Mutating a nanobody against the flagellar repressor FlbT

The target was the flagellar biosynthesis repressor FlbT from an unclassified Tardiphaga.

Target sequence: MPLKMTLEPQEWFMVGDTKVVNIWNEKAKLRIDGAAPILRQAHTMSEQDTDTPAKRVYLAVQLLYLGMTSNPEKYFILVESLLKENPAAGDTVRKANEQVAAGSYYGALREYRKIIEPRTALDIGG

Starting nanobody, numbered sequentially along the chain: QVQLVESGGGLVQPGGSLRLSCAASGFTFDNYKMAWFRQAPGKEREGVSWLNLDGDRATYVDSVKDRFTISRHNANNTVYLQMNMLKPEDTAIYYCAAINVFLSPDDPSGSSYWGQGTQVTVSS

Co-folded model of the target and the binder:
Amino acid sequence: MPLKMTLEPQEWFMVGDTKVVNIWNEKAKLRIDGAAPILRQAHTMSEQDTDTPAKRVYLAVQLLYLGMTSNPEKYFILVESLLKENPAAGDTVRKANEQVAAGSYYGALREYRKIIEPRTALDIGG
Amino acid sequence: QVQLVESGGGLVQPGGSLRLSCAASGFTFDNYKMAWFRQAPGKEREGVSWLNLDGDRATYVDSVKDRFTISRHNANNTVYLQMNMLKPEDTAIYYCAAINVFLSPDDPSGSSYWGQGTQVTVSS
Repeated sequence: MPLKMTLEPQEWFMVGDTKVVNIWNEKAKLRIDGAAPILRQAHTMSEQDTDTPAKRVYLAVQLLYLGMTSNPEKYFILVESLLKENPAAGDTVRKANEQVAAGSYYGALREYRKIIEPRTALDIGG
Repeated sequence: QVQLVESGGGLVQPGGSLRLSCAASGFTFDNYKMAWFRQAPGKEREGVSWLNLDGDRATYVDSVKDRFTISRHNANNTVYLQMNMLKPEDTAIYYCAAINVFLSPDDPSGSSYWGQGTQVTVSS
């Protein structure tokens, strides 16, 4: 099934390892046919922003998802660091590893996004 | 501090070979696609070869296919360009580049880190 999306000016997304940018000064409506992995700009992680172990793991999964690497060794090393620093991530890692084993890298990205969202220092009674 | 330092250029006769090296530091090397570009006198800089993060998928401009081989050694932060069967039209300054496709078009750091280049001259 084709994917439909709207891009604001200068907004971009990834198709595999290729970036597509709307360089026009108005919204662009696109239809994408095919099975290539898609990741919108808002869900991408840049190395410069990886200031937590979870974000570093997310980037490793992102590279696997987009086909930029096929070698999961770095992912597993970074997962060990995540669990050491944040043992509470255990359930997230377990679910993400099931997704990775099933070849569902997008599912693993979704799992790690659950713990990457901004946290407030005083999120006590929410 | 990001550095890309090319070496291995020089003067060679047509049909000869050279191996270029590029030593990288100041960034996480194995997270970047690596590339070689070249610029001949009076021409625009052009892409020559690109290599994915793992070093197992290479792309080449048609004019160098079957003559040039890009490779990388991630443990040593080095990318290489083996150039065989060199022709006078291969004469150029060759640049190493590390490509970051996740940056916004508006990001001041741009899309690539660049080396200063190494001269390759093929002369009969």

All structures and effects on binding described here were computed, and none has been tested by experiment.

In the first trial, the binder bearing D54A was predicted to fall far below the starting design, which remained the reference. Asp54, in CDR2, had rested against Thr69 and hydrogen-bonded to Thr69 and Ser70 in a target loop. With alanine there, no reliable bound arrangement emerged. A lone methyl group was probably too small to maintain a hold on that loop.

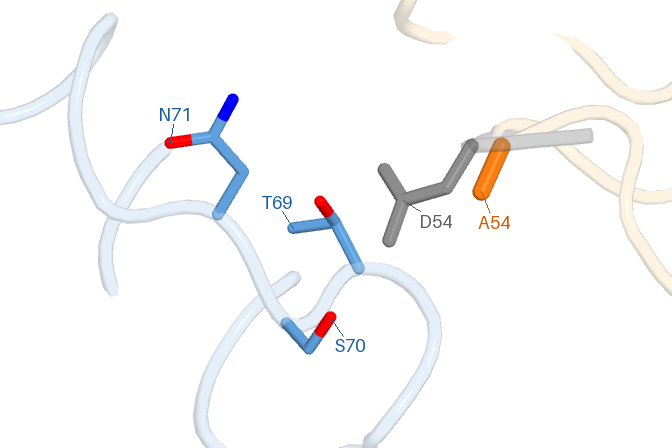
D54A beside the target's Thr69, Ser70 and Asn71, with the old side chain gray, the new one orange and target residues blue. In every panel, a dashed line is a polar contact in that particular model; some don't hold up in repeat predictions, and the text doesn't count them.

Together, T28Y, D30E and V101A seemed to diminish predicted affinity. In CDR1, Tyr28 lay against the target's Glu47 but lacked threonine's hydrogen bonds to it, while Glu30 preserved the salt bridge to the target's Lys74. In CDR3, Ala101 kept valine's contacts with Met14 and Lys19. The lost hydrogen bonds may have mattered, but no single mutation could be blamed.

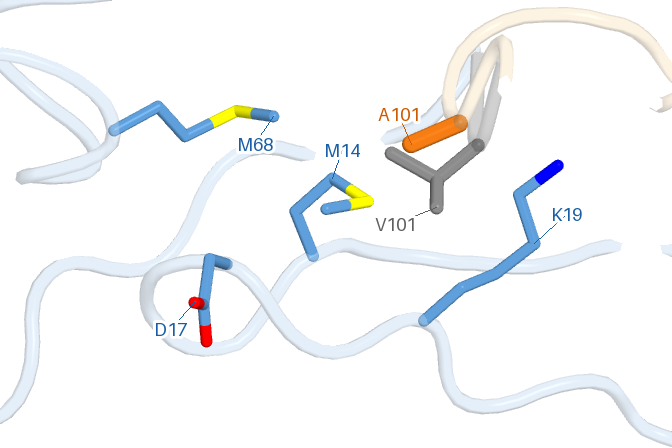
V101A with the target's Met14, Asp17, Lys19 and Met68.

The D30R variant's modelled binding was far poorer than the reference's. The binder's Asp30 had paired with Lys74 on a target helix, and the arginine variant could not be placed with confidence. Replacing an attraction with two neighboring positive charges was the likely cause.

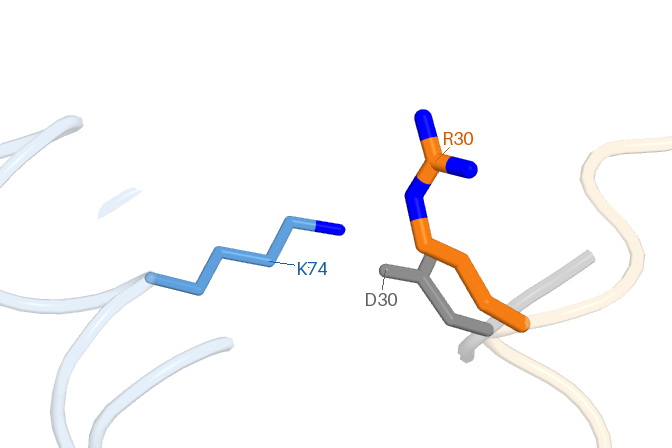
D30R and the target's Lys74.

The variant combining D54A and F102Y was also a far worse predicted binder, with no dependable placement. Phe102, in CDR3, had sat among the target's Met14, Gln62, Leu63, Leu66 and Met68, a largely nonpolar patch. Since D54A alone had been so damaging, this trial revealed little about adding a hydroxyl to that ring.

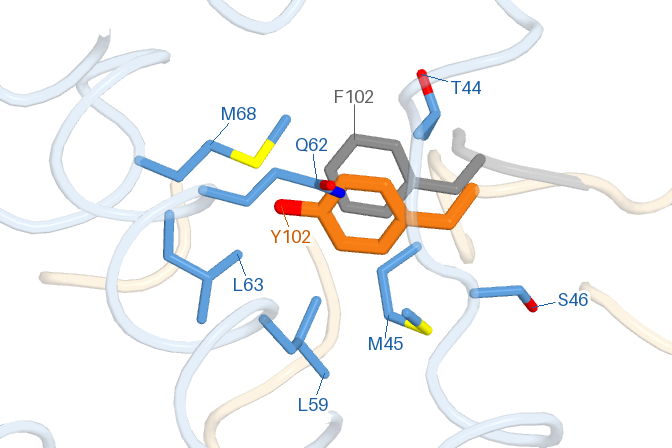
F102Y among target residues including Thr44, Leu59, Gln62, Leu63 and Met68.

The binder bearing T28W and L103D outperformed the reference in the prediction and replaced it. Trp28 kept a backbone hydrogen bond to the target's Glu47 and spread its ring over Glu47, Arg56 and Lys74, whose long side chains offer carbon surface as well as charge. Asp103, in CDR3, retained the backbone bond to the target's Lys19 and added a hydrogen bond to Ser46, which leucine's side chain could not make. Either mutation, or both, could have supplied the gain.

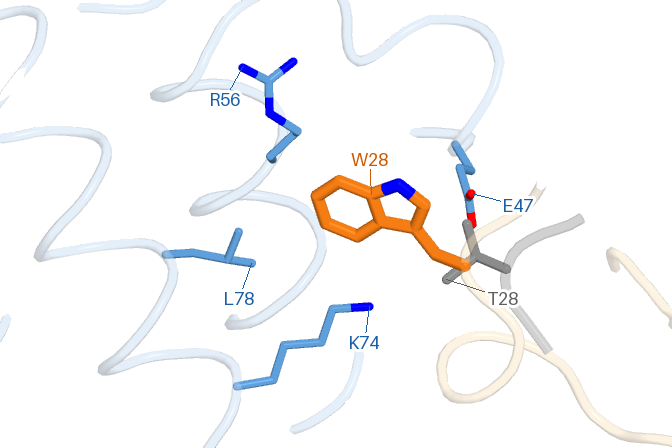
T28W with the target's Glu47, Arg56, Lys74 and Leu78.

N31W seemed to enhance predicted affinity further and was carried into the new reference. Asn31, in CDR1, had hydrogen-bonded to the target's Glu47 and Lys74 and touched Leu63. Tryptophan gave up those bonds and settled against Leu59, Ala60, Leu63, Lys74 and Leu78. Because it was the only mutation, the gain belonged to it, and covering this leucine-rich helical surface was apparently worth more than the polar contacts.

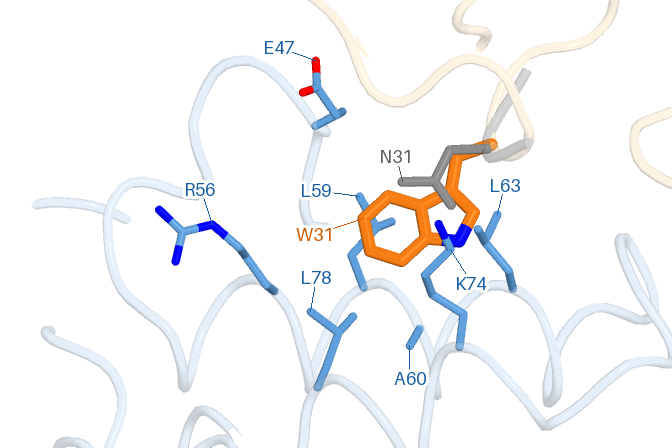
N31W amid target residues including Leu59, Ala60, Leu63, Lys74 and Leu78.

With W28Y and S112M, modelled binding paralleled the reference, which was kept. Tyr28 still lay on the target's Glu47 and Arg56, though it lost tryptophan's hydrogen bond to Glu47 and its reach to Lys74 and Leu78. Position 112, in CDR3, had no lasting target contact before or after. A smaller aromatic ring thus appeared adequate at position 28.

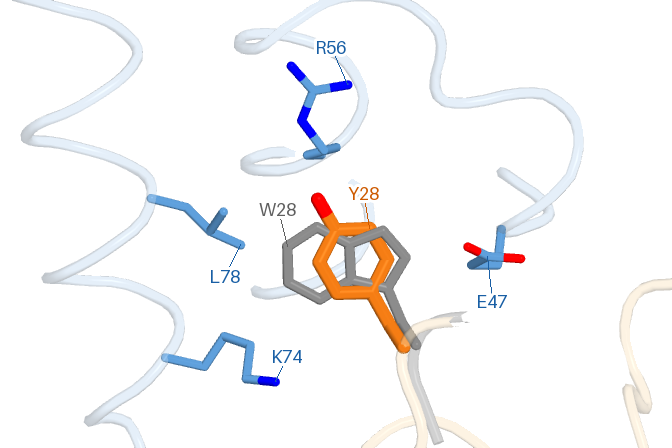
W28Y with the target's Glu47, Arg56, Lys74 and Leu78.

The F102I, D103N and S111N variant was a worse predicted binder than the reference. Phe102 had by now been filling a broad pocket that included the target's Trp12, Met14, Thr44, Leu59, Leu63 and Met68. Isoleucine kept only the packing against Trp12, alongside a new backbone bond to Lys19. Asn103 lost aspartate's hydrogen bonds to Ser46 and Gln48, although Asn111 picked up Gln48. An underfilled pocket was a plausible, though unisolated, cause.

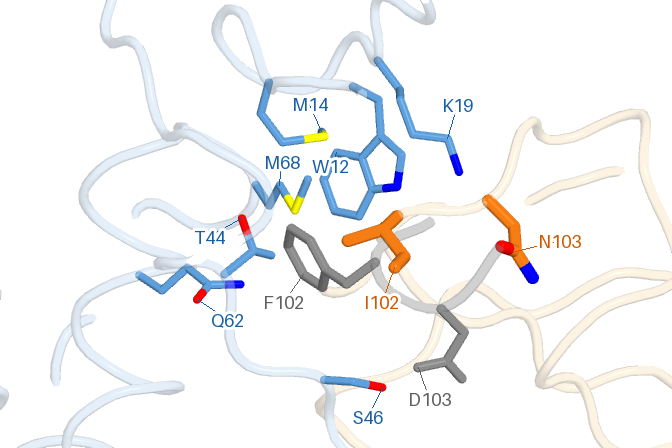
F102I and D103N near target residues including Trp12, Met14, Lys19, Ser46 and Met68.

The binder bearing Y32H, L53E and R57S was predicted to underperform the reference by a wide margin, and had no trustworthy bound structure. Tyr32 had hydrogen-bonded to the target's Glu47, while in CDR2 Leu53 had nestled against Leu63 and Met68 and Arg57 had formed a salt bridge with Asp17. Putting a charge on nonpolar surface and removing an ion pair could each have been costly.

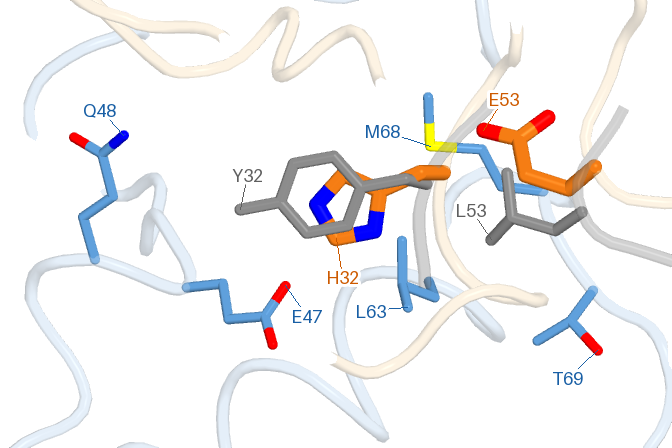
Y32H and L53E with the target's Glu47, Gln48, Leu63, Met68 and Thr69.

V101P with D103F seemed to lower predicted affinity. Val101 had touched the target's Met14 and made a backbone hydrogen bond to Lys19, whereas proline, which has no backbone NH and restricts loop shape, touched Met68 instead. Phe103 only grazed Lys19 and could not replace aspartate's bonds to Ser46 and Gln48. The binder's Phe102 also lost contact with Ser46 and Leu63, suggesting that its neighbors helped to position it.

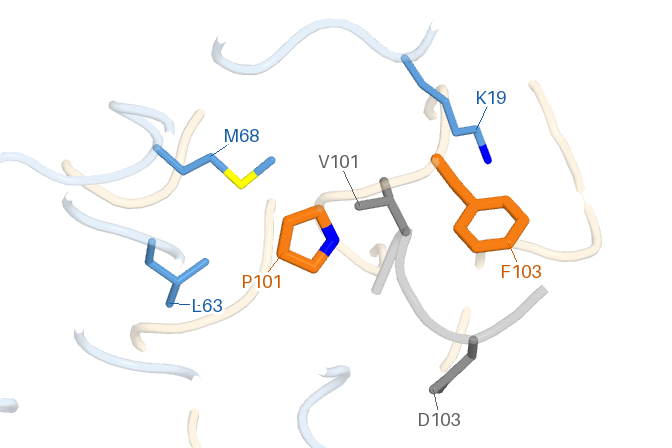
V101P and D103F, with the old binder laid onto the new pose, near the target's Lys19, Leu63 and Met68.

Computed binding of the F27N, F102L and S104T variant fell short of the reference. The binder's Phe27 and Ser104 had hardly met the target, and their replacements made no stable contact. Leu102 reached the target's Trp12, Met14 and Thr44 but no longer the helix carrying Leu59, Leu63 and Leu66, and the binder's Trp28 lost Glu47 and Lys74. As with isoleucine, an aliphatic side chain appeared unable to stand in for the ring at 102.

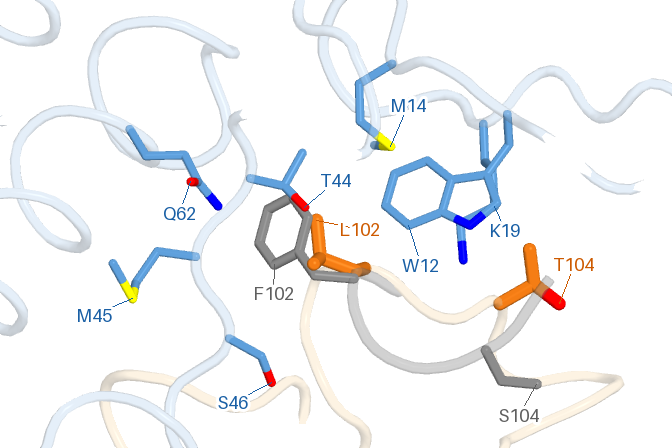
F102L and S104T near target residues including Trp12, Met14, Lys19, Thr44 and Gln62.

The D54P, F102Y and Y113S variant was a much worse predicted binder, and it shifted on the target. Pro54 touched Met68 but abandoned Thr69 and Ser70. Tyr102 hydrogen-bonded to Gln62 and the Met45 backbone while losing the pocket's leucines, and Ser113, in CDR3, lost tyrosine's bond to Gln48. Releasing the target loop may again have been important, though the other mutations could have contributed.

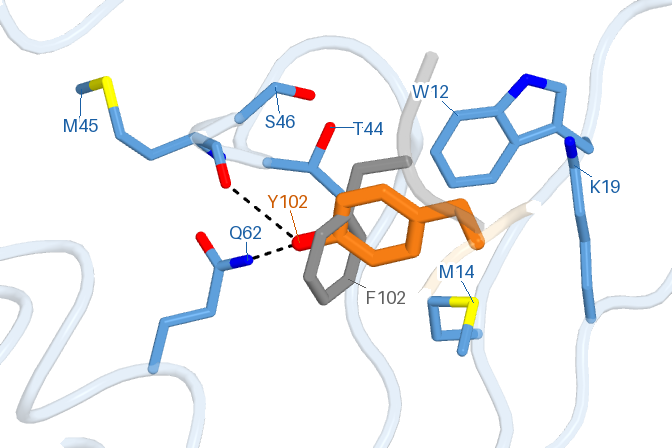
F102Y near target residues including Trp12, Met14, Thr44, Met45 and Gln62.

The binder bearing W28I, W31N and P105G was predicted to underperform the reference. Ile28 contacted only the target's Glu47. Asn31 bonded to Glu47 but kept just Leu63 from tryptophan's nonpolar patch, and Gly105, in CDR3, lost proline's contact with Trp12. The result agreed with the earlier benefit of N31W, although all three mutations removed packing surface.

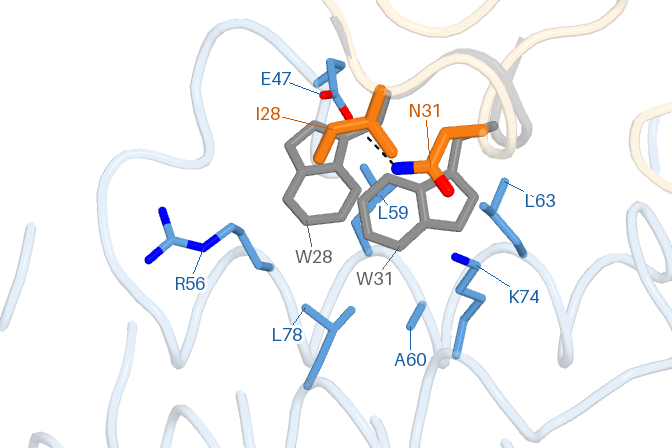
W31N and W28I with target residues including Glu47, Arg56, Leu59, Leu63 and Leu78.

D54M seemed to leave predicted affinity intact, and the reference was unchanged. Methionine lost aspartate's hydrogen bonds to the target's Thr69 and Ser70 but still leaned on Thr69. Those bonds were therefore not indispensable. Read alongside alanine and proline, this suggested that position 54 needed a side chain able to reach Thr69, whether polar or not.

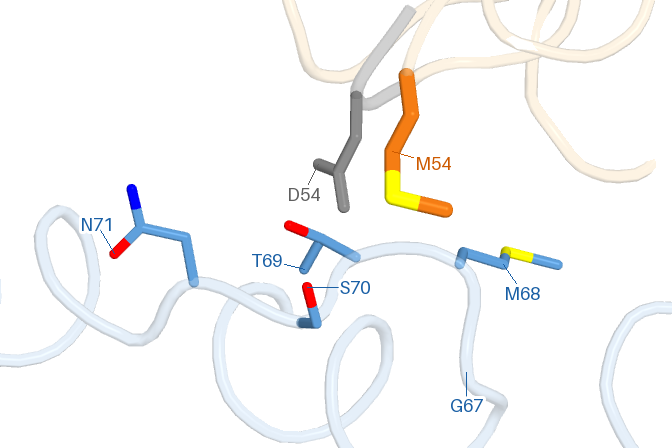
D54M along the target's Gly67, Met68, Thr69, Ser70 and Asn71.

Modelled binding of the F27L, D30E and Y32N variant was weaker than the reference's. Leu27 remained marginal, Glu30 kept the salt bridge to the target's Lys74, and Asn32 still hydrogen-bonded to Glu47, though without tyrosine's packing. The binder's Trp28 and Asn100 lost hydrogen bonds to Glu47 and Ser46, respectively. These modest changes did not single out a cause.

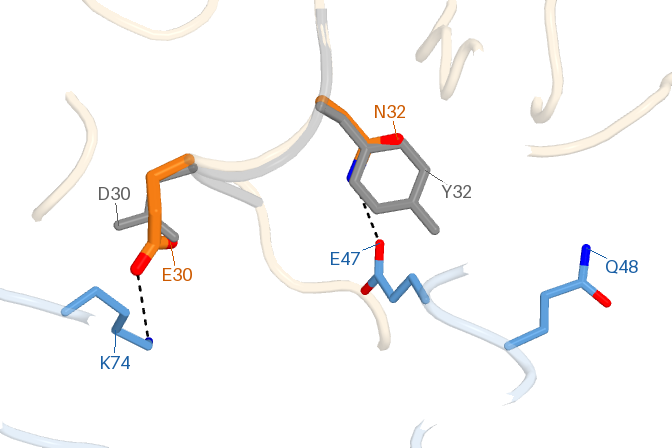
Y32N and D30E with the target's Glu47, Gln48 and Lys74.

The L53Y and S104W variant was a worse predicted binder than the reference. Tyr53 kept leucine's contact with the target's Met68 but lost Leu63. Trp104 found the target's Val21, while the binder's Val101 came away from Met14. Larger rings perhaps fitted poorly at one or both positions.

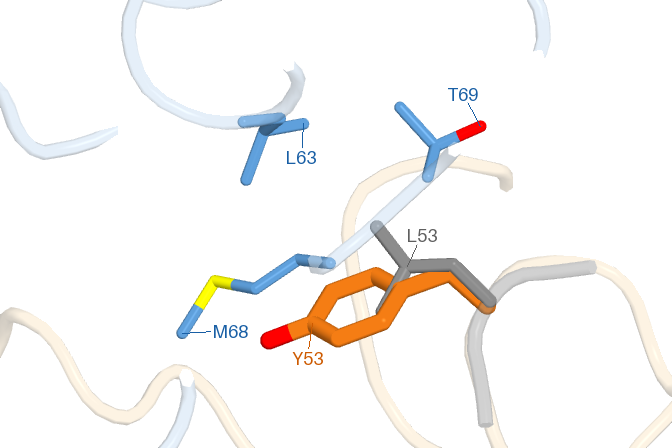
L53Y with the target's Leu63, Met68 and Thr69.

The binder bearing W28Y, N100G and V101A was predicted to outperform the reference and took its place. Tyr28 retained only the target's Arg56, and Gly100 gave up asparagine's bond to Ser46. Ala101 traded Met14 and Lys19 for Met68 and a backbone bond to Glu47, while the backbone of the binder's Phe102 took over Lys19. Since W28Y had appeared roughly neutral earlier, the smaller CDR3 residues may have helped by letting the loop resettle, but the contacts alone did not explain the gain.

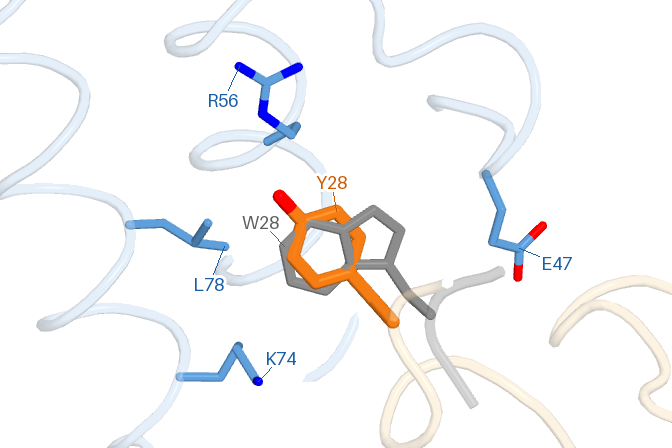
W28Y beside the target's Glu47, Arg56, Lys74 and Leu78.

That design was the best overall, carrying T28Y, N31W, N100G, V101A and L103D. It was predicted to bind far better than the start, with a confidently modelled interface.

Final sequence: QVQLVESGGGLVQPGGSLRLSCAASGFYFDWYKMAWFRQAPGKEREGVSWLNLDGDRATYVDSVKDRFTISRHNANNTVYLQMNMLKPEDTAIYYCAAIGAFDSPDDPSGSSYWGQGTQVTVSS

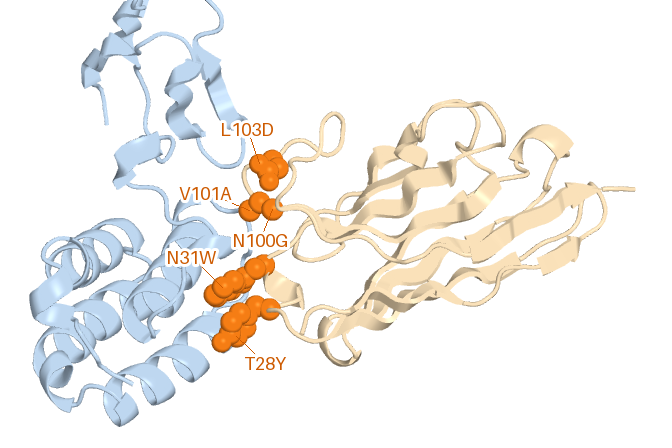
The whole final complex, with the target pale blue, the binder pale orange and side chains that differ from the start as orange spheres.

Against FlbT, the predictions favored an interface carried by large nonpolar side chains: tryptophan at binder position 31 on the target's Leu59 and Leu63, and phenylalanine at 102 among Trp12, Met14, Leu66 and Met68. Around these, they favored an aromatic ring at 28 against Arg56, aspartate at 30 facing Lys74, and aspartate or methionine at 54 reaching Thr69. With less certainty, because the mutations came in groups, they supported keeping Tyr32 by Glu47, Leu53 on Leu63 and Met68, and Arg57 opposite Asp17, along with small residues at 100 and 101. Asp103 was carried forward but made no steady contact in the end. The clearest things to avoid were a positive charge at 30 and alanine at 54. Variants with proline at 54 or 101, glutamate or tyrosine at 53, or any tested replacement for Phe102 were also predicted to bind less well, though always in company with other mutations.